The target was the lipid/polyisoprenoid-binding YceI-like domain-containing protein from Bacteroidota.

Target sequence: MKKSLLSISVMAIAAVSCQQAPEAAKAETTEKQEAASVAGATEYTIDITNSTVGWIGTKPVGKHNGDFKLSGGSISVDGGAVKGGNFVIDINSIKDHDLTDAESNGKLVGHLKSPDFFDAAQFPTAKFEITAVEALQNDTTGTHKISGNLTLKDSTKNVTFPAKITVTDNDVKAVANFNIDRTHWGLKYRNDQSLGDKFIHPEVNISLNIEAKK

Starting minibinder sequence: MSLSIAEVRAGLERIFGKPVEEVSKRELLELADELAPDHAERYRRTFRSALERAEAGDLDDEDFVLDILGYFANPMEDPEARENFERALRAAQ

Predicted structure:
Amino acid sequence: MKKSLLSISVMAIAAVSCQQAPEAAKAETTEKQEAASVAGATEYTIDITNSTVGWIGTKPVGKHNGDFKLSGGSISVDGGAVKGGNFVIDINSIKDHDLTDAESNGKLVGHLKSPDFFDAAQFPTAKFEITAVEALQNDTTGTHKISGNLTLKDSTKNVTFPAKITVTDNDVKAVANFNIDRTHWGLKYRNDQSLGDKFIHPEVNISLNIEAKK
Amino acid sequence: MSLSIAEVRAGLERIFGKPVEEVSKRELLELADELAPDHAERYRRTFRSALERAEAGDLDDEDFVLDILGYFANPMEDPEARENFERALRAAQ
């Protein structure tokens, strides 16, 4: 018996929108390296009020962005050039900016602090320690190439990325934008491509806005 | 040498002889302690966190199972944990 009841579907073709990490230099990631020597350098203290570490995480259909505050550190300068430095990231300061609903915001921030991500109860800080600074000439991506040991949770890896660094008698300012692979530090929640729209991309965009004062 | 979510599901279901959805939290934690003893505290904290999210309504049943499978997949990069998993699979024959 062929009774084709209505099969008129008004299908709005939904535009498939794939979110990806911002286009930025991919940080070369290697094993931990020896810290840069800072003998004889002048210390500039990290300005924790005016320094931030921004992040963007993505899924095929969505993204979130926010930042962290620093809790301390220094940049070492000799002869007007950055020789080394370190800073401490306060994991418990993590914020999300795109979720304006307070309940949704709190749920995401709480999950990011959980054992699935940063595990802030066990690892309340992350650290960055400069291992090498190379001046760049005629490069639009930055004035310097920075290598440093990034410690997240219980893992340390060396990352290399371009930065724009300005040194004055009173201040150091460093700005960088680059992508890292979170799985190098064991942040593997939902890192399986077979999850489809629930897959969380391993690539994370990082924005450094670091200021330090004499 | 990581395992996929599908491989972990198949392995757990063979070990327990039932769907992962029917395996209790106690059974899962006991297996996790056996497979990856160096990760036991992380497993306990991770499972507790997932249960709290589920109880708050922040994690539906399908997502809870996916999270559990992921928690088992992550340690399988450790050769000792991977070997223990394979041993458990053989014992389930």
């Amino acid at each position: 018996m062929k009774k084709s009841l209505l099969s008129i579907s008004v299908m709005a073709i939904a535009a498939v929108s794939c979110q990806q990490a911002p286009e930025a230099a991919k940080a070369e990631t290697t094993e931990k390296q020896e810290a840069a020597s800072v003998a004889g350098a002048t210390e500039y203290t990290i300005d924790i009020t005016n320094s931030t570490v921004g992040w963007i995480g993505t899924k095929p259909v969505g993204k979130h962005n926010g930042d962290f505050k620093l809790s301390g550190g220094s940049i070492s300068v000799d002869g007007g050039a950055v020789k080394g430095g370190n800073f401490v990231i306060d994991i418990n300061s993590i914020k999300d900016h795109d979720l304006t609903d307070a309940e949704s915001n709190g749920k995401l921030v709480g999950h990011l602090k959980s054992p699935d991500f940063f595990d802030a109860a066990q690892f309340p800080t992350a650290k960055f320690e400069i291992t090498a600074v190379e001046a760049l000439q005629n490069d639009t991506t930055g004035t310097h190439k920075i290598s440093g040991n990034l410690t997240l949770k219980d893992s340390t890896k060396n990352v290399t990325f371009p930065a724009k660094i300005t040194v004055t008698d009173n201040d150091v300012k460093a700005v960088a934008n680059f992508n890292i692979d979170r799985t190098h530090w064991g942040l593997k929640y939902r890192n399986d491509q077979s999850l489809g729209d629930k897959f969380i991309h391993p690539e994370v965009n990082i924005s450094l806005n670091i200021e330090a004062k004499k | 040498m990581s395992l996929s979510i599908a491989e972990v599901r198949a392995g757990l279901e063979r070990i327990f002889g039932k769907p992962v959805e029917e395996v209790s939290k106690r059974e899962l934690l006991e297996l996790a302690d056996e497979l990856a003893p160096d990760h036991a505290e992380r497993y306990r904290r991770t499972f507790r966190s997932a249960l709290e999210r589920a109880e708050a309504g922040d994690l539906d049943d399908e997502d809870f199972v996916l999270d559990i499978l992921g928690y088992f997949a992550n340690p399988m990069e450790d050769p000792e944990a991977r070997e223990n998993f394979e041993r458990a699979l053989r014992a389930a024959q």

All structures and changes in binding described here were computed, and none was measured.

The first trial changed binder arginine 45 to tyrosine and aspartate 58 to glutamate. Arg45, in helix 3, had rested against the target's Pro115, formed a salt bridge with its Asp119 and hydrogen bonded to its Gln122. Asp58, in a loop, had paired with target Lys107. The combination was predicted to be very harmful, and no reliable bound arrangement emerged. Glutamate preserves a charge whereas tyrosine removes one, making the loss of Arg45 the likelier cause, although the two effects were not separated.

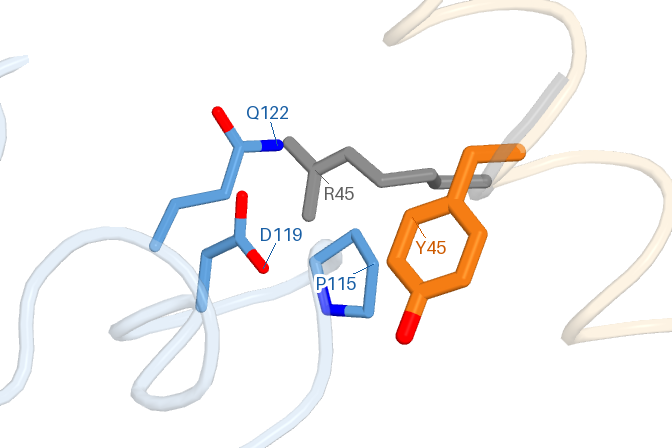
Arginine 45 to tyrosine, with the old side chain in gray, the new one in orange, and target Pro115, Asp119 and Gln122 in blue. In every panel, a dashed line is a polar contact in that particular model; only those that persist from model to model count as bonds in the text.

The second trial, again from the starting sequence, changed arginine 53 to threonine. From helix 3, the arginine had lain against target His111, hydrogen bonded to it and formed a salt bridge with target Asp116. This substitution was predicted to be severely harmful, leaving the binder without a dependable placement. A short, neutral threonine probably could neither reach the histidine nor complement the aspartate.

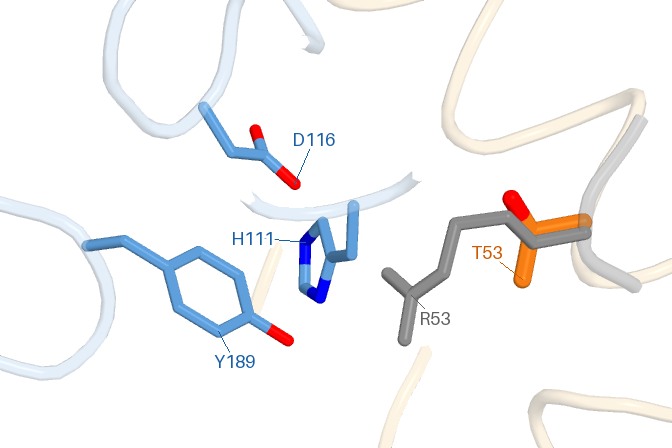
Arginine 53 to threonine, near target His111, Asp116 and Tyr189.

Serine 49 to lysine, in the third trial, replaced a small helix 3 residue that sat against target Pro115. It was predicted to be very harmful. The lysine lay against target Ser114 instead and found no salt bridge, so it may have brought an uncompensated charge into a helix face already carrying the binder's Arg45 and Arg53.

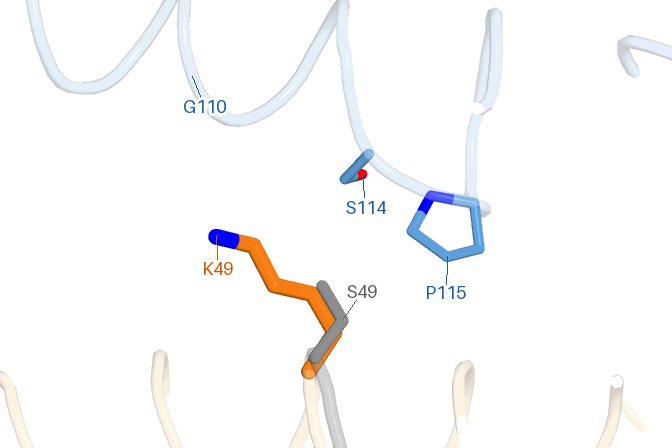
Serine 49 to lysine, beside target Gly110, Ser114 and Pro115.

The fourth trial changed aspartate 67 to asparagine in helix 4. The aspartate had touched and hydrogen bonded to target Tyr189 and formed a salt bridge with target Arg190, while lying near the like charge of target Asp116. The substitution was predicted to be helpful, and this variant became the parent sequence, the best design so far and the basis for further changes. Asn67 kept the Tyr189 contacts and hydrogen bonded to Arg190. In this setting, relief of the repulsion from Asp116 apparently outweighed the lost salt bridge.

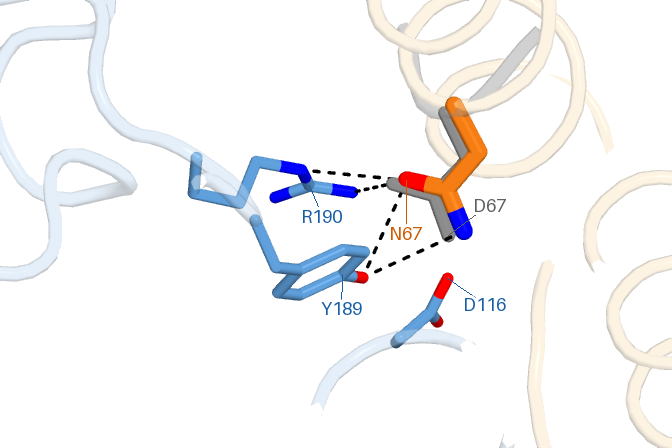
Aspartate 67 to asparagine, among target Asp116, Tyr189 and Arg190.

In the fifth trial, arginine 48 to asparagine altered a helix 3 residue with no persistent contact to the target. The change was predicted to be harmless, but offered no gain and was not kept. Asparagine made no lasting contact either, which probably explained the indifference.

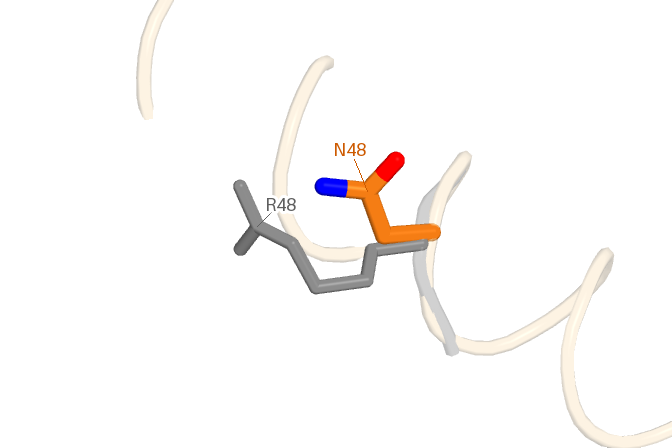
Arginine 48 to asparagine, with no target residue near enough to be drawn.

The sixth trial combined tyrosine 71 to phenylalanine with glutamate 77 to serine. Tyr71, in helix 4, had leaned on target Asp116 and hydrogen bonded to it, while the loop residue Glu77 had formed a salt bridge with target Lys188. Together the substitutions were predicted to be highly harmful, and the complex could not be modelled with confidence. One removed a hydrogen-bonding hydroxyl and the other a complementary charge; either loss, or both, could have been responsible.

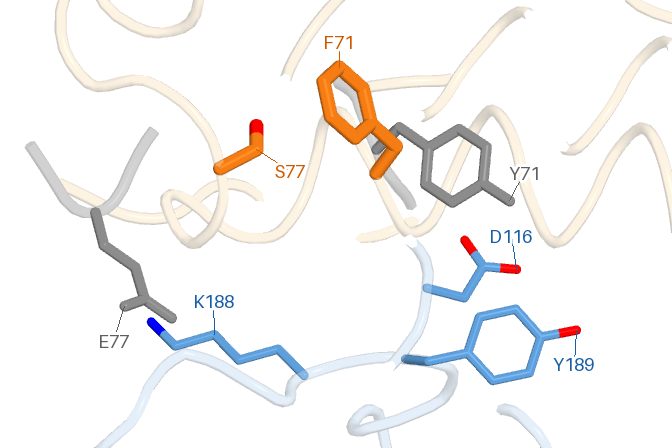
Tyrosine 71 to phenylalanine and glutamate 77 to serine, with target Asp116, Lys188 and Tyr189.

The seventh trial changed threonine 46 to methionine in helix 3 and glutamate 77 to aspartate. The threonine had touched target Pro115, and the glutamate had paired with target Lys188. Predicted to be helpful as a pair, both substitutions entered the parent sequence. Met46 still met Pro115, Asp77 retained the salt bridge, and binder Asn74 gained a backbone hydrogen bond with Lys188. Methionine may have covered the nonpolar proline ring better, or the shorter acid may have drawn the loop closer, but neither could be credited alone.

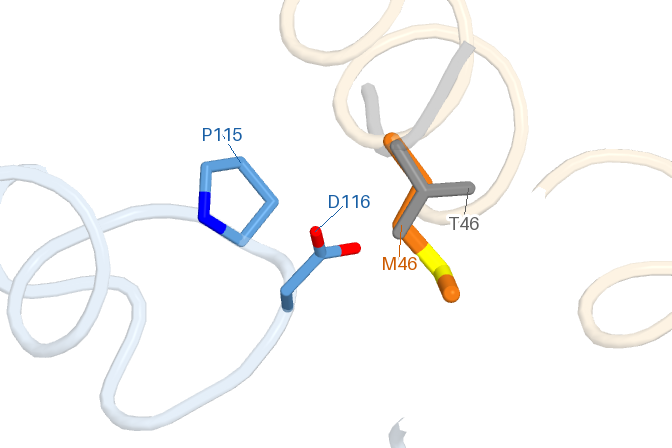
Threonine 46 to methionine, next to target Pro115 and Asp116.

Aspartate 63 to tyrosine was the eighth trial. This helix 4 aspartate had formed salt bridges with target Arg190 and Lys198, along with a backbone hydrogen bond to Arg190. Its replacement was predicted to be very harmful, and no convincing complex resulted. A bulky neutral ring presumably could not stand in for a carboxylate between positive side chains.

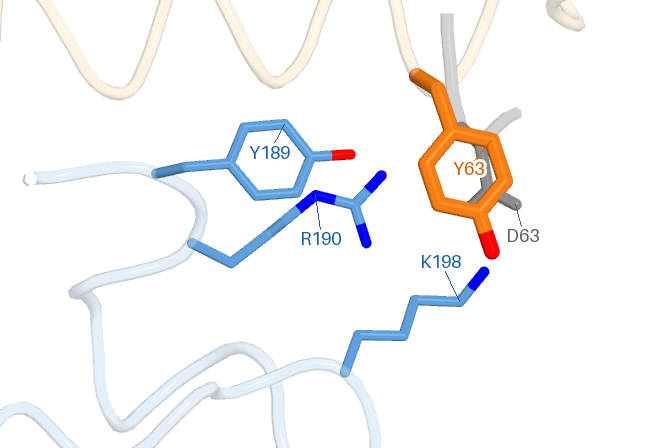
Aspartate 63 to tyrosine, overlaid on the parent's pose, with target Tyr189, Arg190 and Lys198.

The ninth trial joined leucine 66 to isoleucine with a reversal, asparagine 67 to aspartate. In helix 4, Leu66 had rested against target Leu195 and Lys198, and Asn67 had hydrogen bonded to target Tyr189 and Arg190. The pair was predicted to be harmless, and the parent sequence stayed as it was. Ile66 kept the leucine's partners, while Asp67 regained both the Arg190 salt bridge and its closeness to target Asp116. The contacts did not explain why undoing an earlier gain cost so little; the advantage of asparagine may have depended on the surrounding sequence.

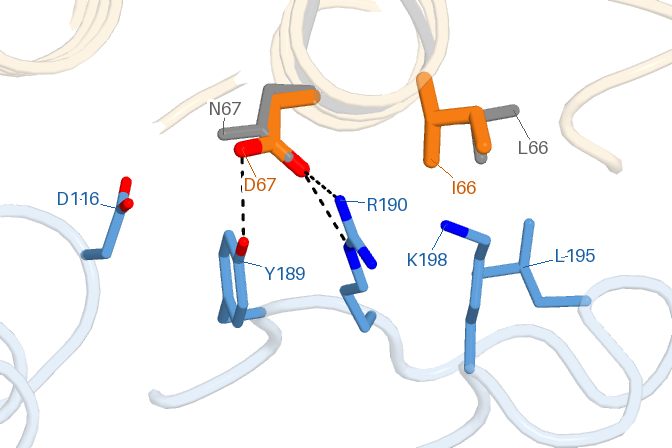
Leucine 66 to isoleucine and asparagine 67 to aspartate, with target Asp116, Tyr189, Arg190, Leu195 and Lys198.

The tenth trial changed arginine 45 to tyrosine and serine 49 to glutamate. Both original residues had touched target Pro115, and the arginine had also contacted target Gln122 and paired with Asp119. This combination was predicted to be severely harmful, with no trustworthy binding geometry. Removing a positive charge and adding a negative one probably suited the target's acidic loop poorly, though the share of each was unresolved.

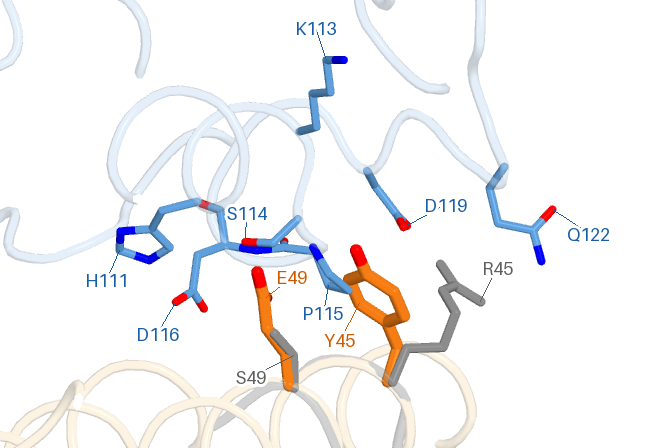
Arginine 45 to tyrosine and serine 49 to glutamate, overlaid on the parent's pose, near target Pro115, Asp116, Asp119 and Gln122.

In the eleventh trial, arginine 42 to asparagine accompanied asparagine 67 to tryptophan. Arg42, in helix 3, had only grazed target Asp154, whereas Asn67 had hydrogen bonded to target Tyr189 and Arg190. The changes were predicted to be very harmful, and the binder could not be placed reliably. Crowding by tryptophan at a compact polar site seemed the likelier cause, but a contribution from position 42 could not be excluded.

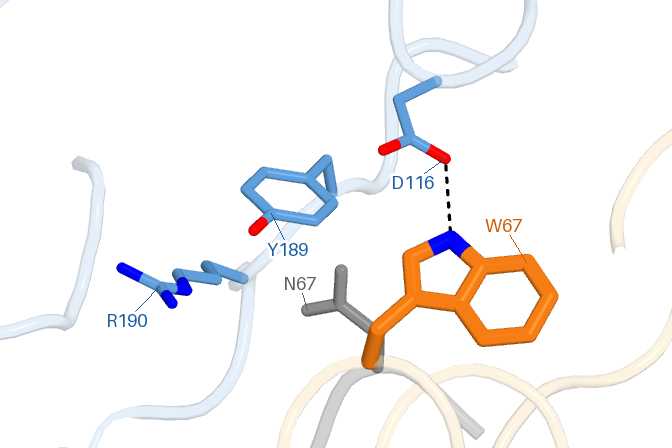
Asparagine 67 to tryptophan, among target Asp116, Tyr189 and Arg190.

The twelfth trial paired serine 49 to tyrosine with leucine 66 to isoleucine. The serine had met target Pro115, and the leucine target Leu195 and Lys198. These substitutions were predicted to be harmless and were not adopted. Tyr49 spread across the target's His111, Ser114 and Pro115, while Ile66 touched its Arg190 and Leu195. Elsewhere, binder Arg53 gained a hydrogen bond to target Tyr189, and binder Arg42 approached the like charge of target Lys153. Gains and costs may have cancelled.

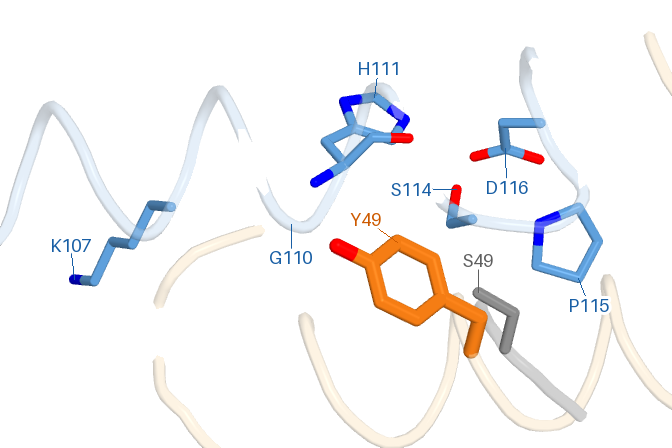
Serine 49 to tyrosine, with target Lys107, Gly110, His111, Ser114, Pro115 and Asp116.

The thirteenth trial changed only serine 49 to tyrosine, at the same contact with target Pro115. Alone, it was again predicted to be harmless and was not kept. The ring covered the same residues, the changes at binder Arg42 and Arg53 recurred, and binder Leu66 lost touch with target Lys198. Since tyrosine fitted here, the earlier predicted harm from lysine more plausibly reflected charge than size.

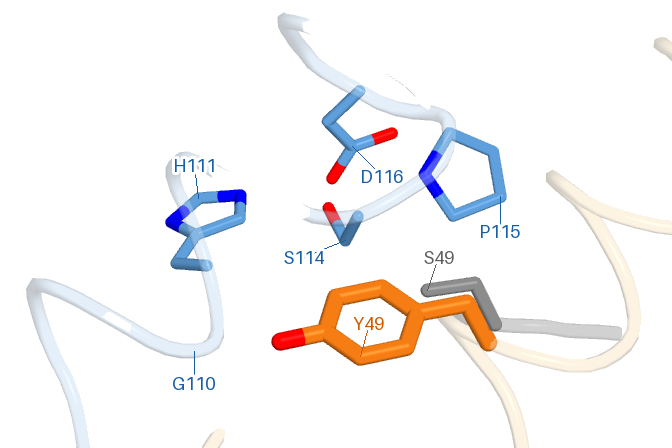
Serine 49 to tyrosine, beside target His111, Ser114 and Pro115.

Leucine 66 to isoleucine stood alone in the fourteenth trial, altering the side chain that lay against target Leu195 and Lys198. It too was predicted to be harmless, and the parent sequence kept leucine. Isoleucine held both contacts and also reached target Arg190, suggesting that either aliphatic shape served this patch about equally.

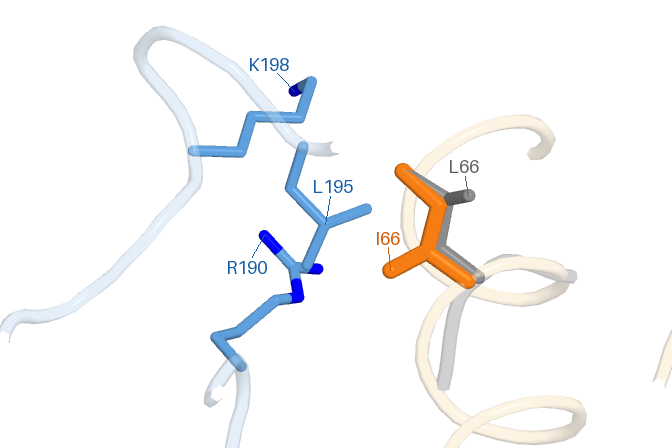
Leucine 66 to isoleucine, near target Arg190, Leu195 and Lys198.

The fifteenth trial changed leucine 59 to lysine in a binder loop, where the leucine had only brushed target Arg190. The substitution was predicted to be highly harmful. Lys59 made no sustained target contact, and binder Asn74 lost its backbone hydrogen bond to target Lys188, although binder Arg45 gained a hydrogen bond to target Gln122. These shifts hardly accounted for so large an effect. Repulsion from Arg190 or disturbed packing within the binder were possible causes.

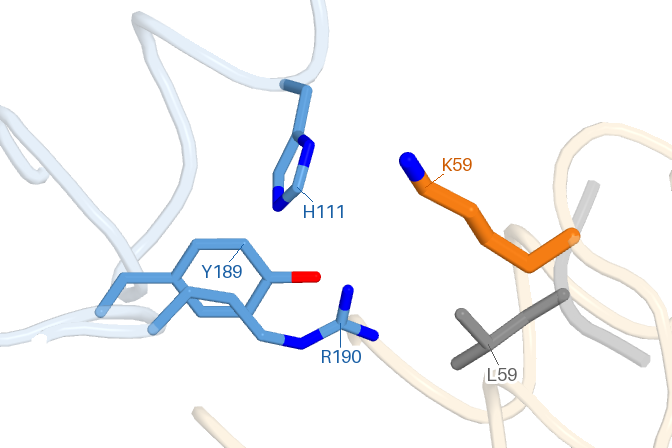
Leucine 59 to lysine, with target His111, Tyr189 and Arg190.

The sixteenth trial combined arginine 45 to threonine with leucine 66 to phenylalanine. Arg45 had engaged target Pro115, Asp119 and Gln122, and Leu66 had contacted target Leu195 and Lys198. The pair was predicted to be very harmful and yielded no well-defined complex. Threonine could not supply the salt bridge to Asp119, and phenylalanine may have been too large for its site; the trial did not distinguish these explanations.

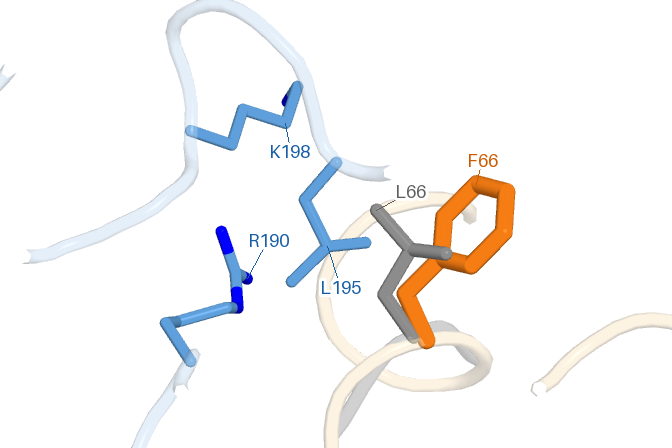
Leucine 66 to phenylalanine, overlaid on the parent's pose, with target Arg190, Leu195 and Lys198.

In the seventeenth trial, aspartate 63 to glycine replaced the residue bridging target Arg190 and Lys198. This was predicted to be severely harmful, and the binder's position became uncertain. Glycine can weaken a helix, but the similar result with tyrosine pointed to the missing negative charge as the common cause.

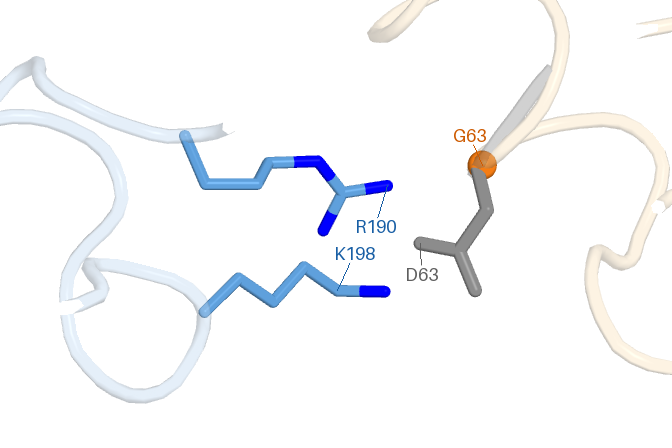
Aspartate 63 to glycine, overlaid on the parent's pose, with target Arg190 and Lys198.

The eighteenth trial changed isoleucine 5 to valine in helix 1. The isoleucine had rested against target Asp192 and made a backbone hydrogen bond with it. Predicted to be harmless, the substitution was not carried forward. Valine preserved both interactions and also touched target Leu195, as might be expected where a contact relied more on the backbone than on side-chain length.

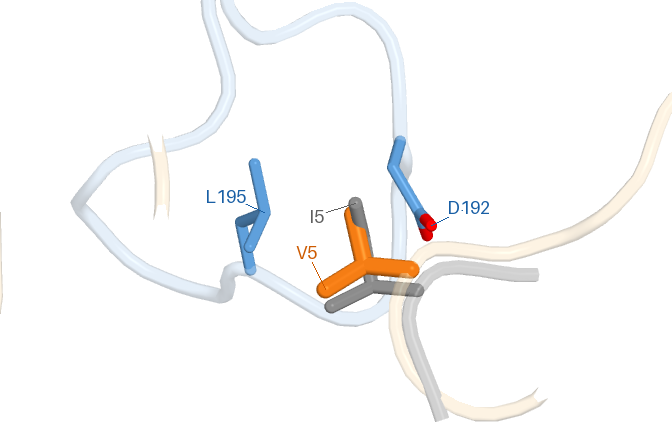
Isoleucine 5 to valine, beside target Asp192 and Leu195.

The best design overall came from the seventh trial and carried threonine 46 to methionine, aspartate 67 to asparagine and glutamate 77 to aspartate. It was predicted to bind better than the starting design, and its interface was modelled with confidence.

Final sequence: MSLSIAEVRAGLERIFGKPVEEVSKRELLELADELAPDHAERYRRMFRSALERAEAGDLDDEDFVLNILGYFANPMDDPEARENFERALRAAQ

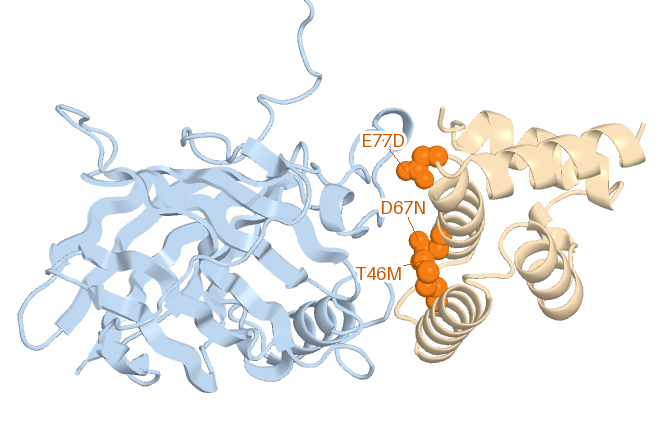
The whole final complex, with the target in pale blue, the binder in pale orange and the side chains that differ from the start as orange spheres.

The predictions favored a binder whose helices 3 and 4 matched the target's charged patches. On helix 3, this meant Arg53 facing target His111 and Asp116, and probably Arg45 facing target Asp119, although Arg45 was only ever replaced alongside another residue. Target Pro115 was well accommodated by methionine at binder position 46 and by a neutral serine or tyrosine at 49. On helix 4, the predictions favored aspartate at 63 for target Arg190 and Lys198, leucine or isoleucine at 66 for target Leu195, and a compact hydrogen-bonding residue at 67, where asparagine surpassed aspartate in one setting and about matched it in another.

The favored design also kept Tyr71 bonded to target Asp116, acids at 58 and 77 paired with target Lys107 and Lys188, and backbone hydrogen bonds at positions 5 and 74. The evidence for positions 46, 58, 71 and 77 came only from paired substitutions. The predictions argued against giving up Arg53 or Asp63 and against lysine at 49 or 59, and, less certainly, against glutamate at 49 or large aromatic rings at 66 and 67. They favored preserving complementary charges, while extra surface contact alone brought no clear gain.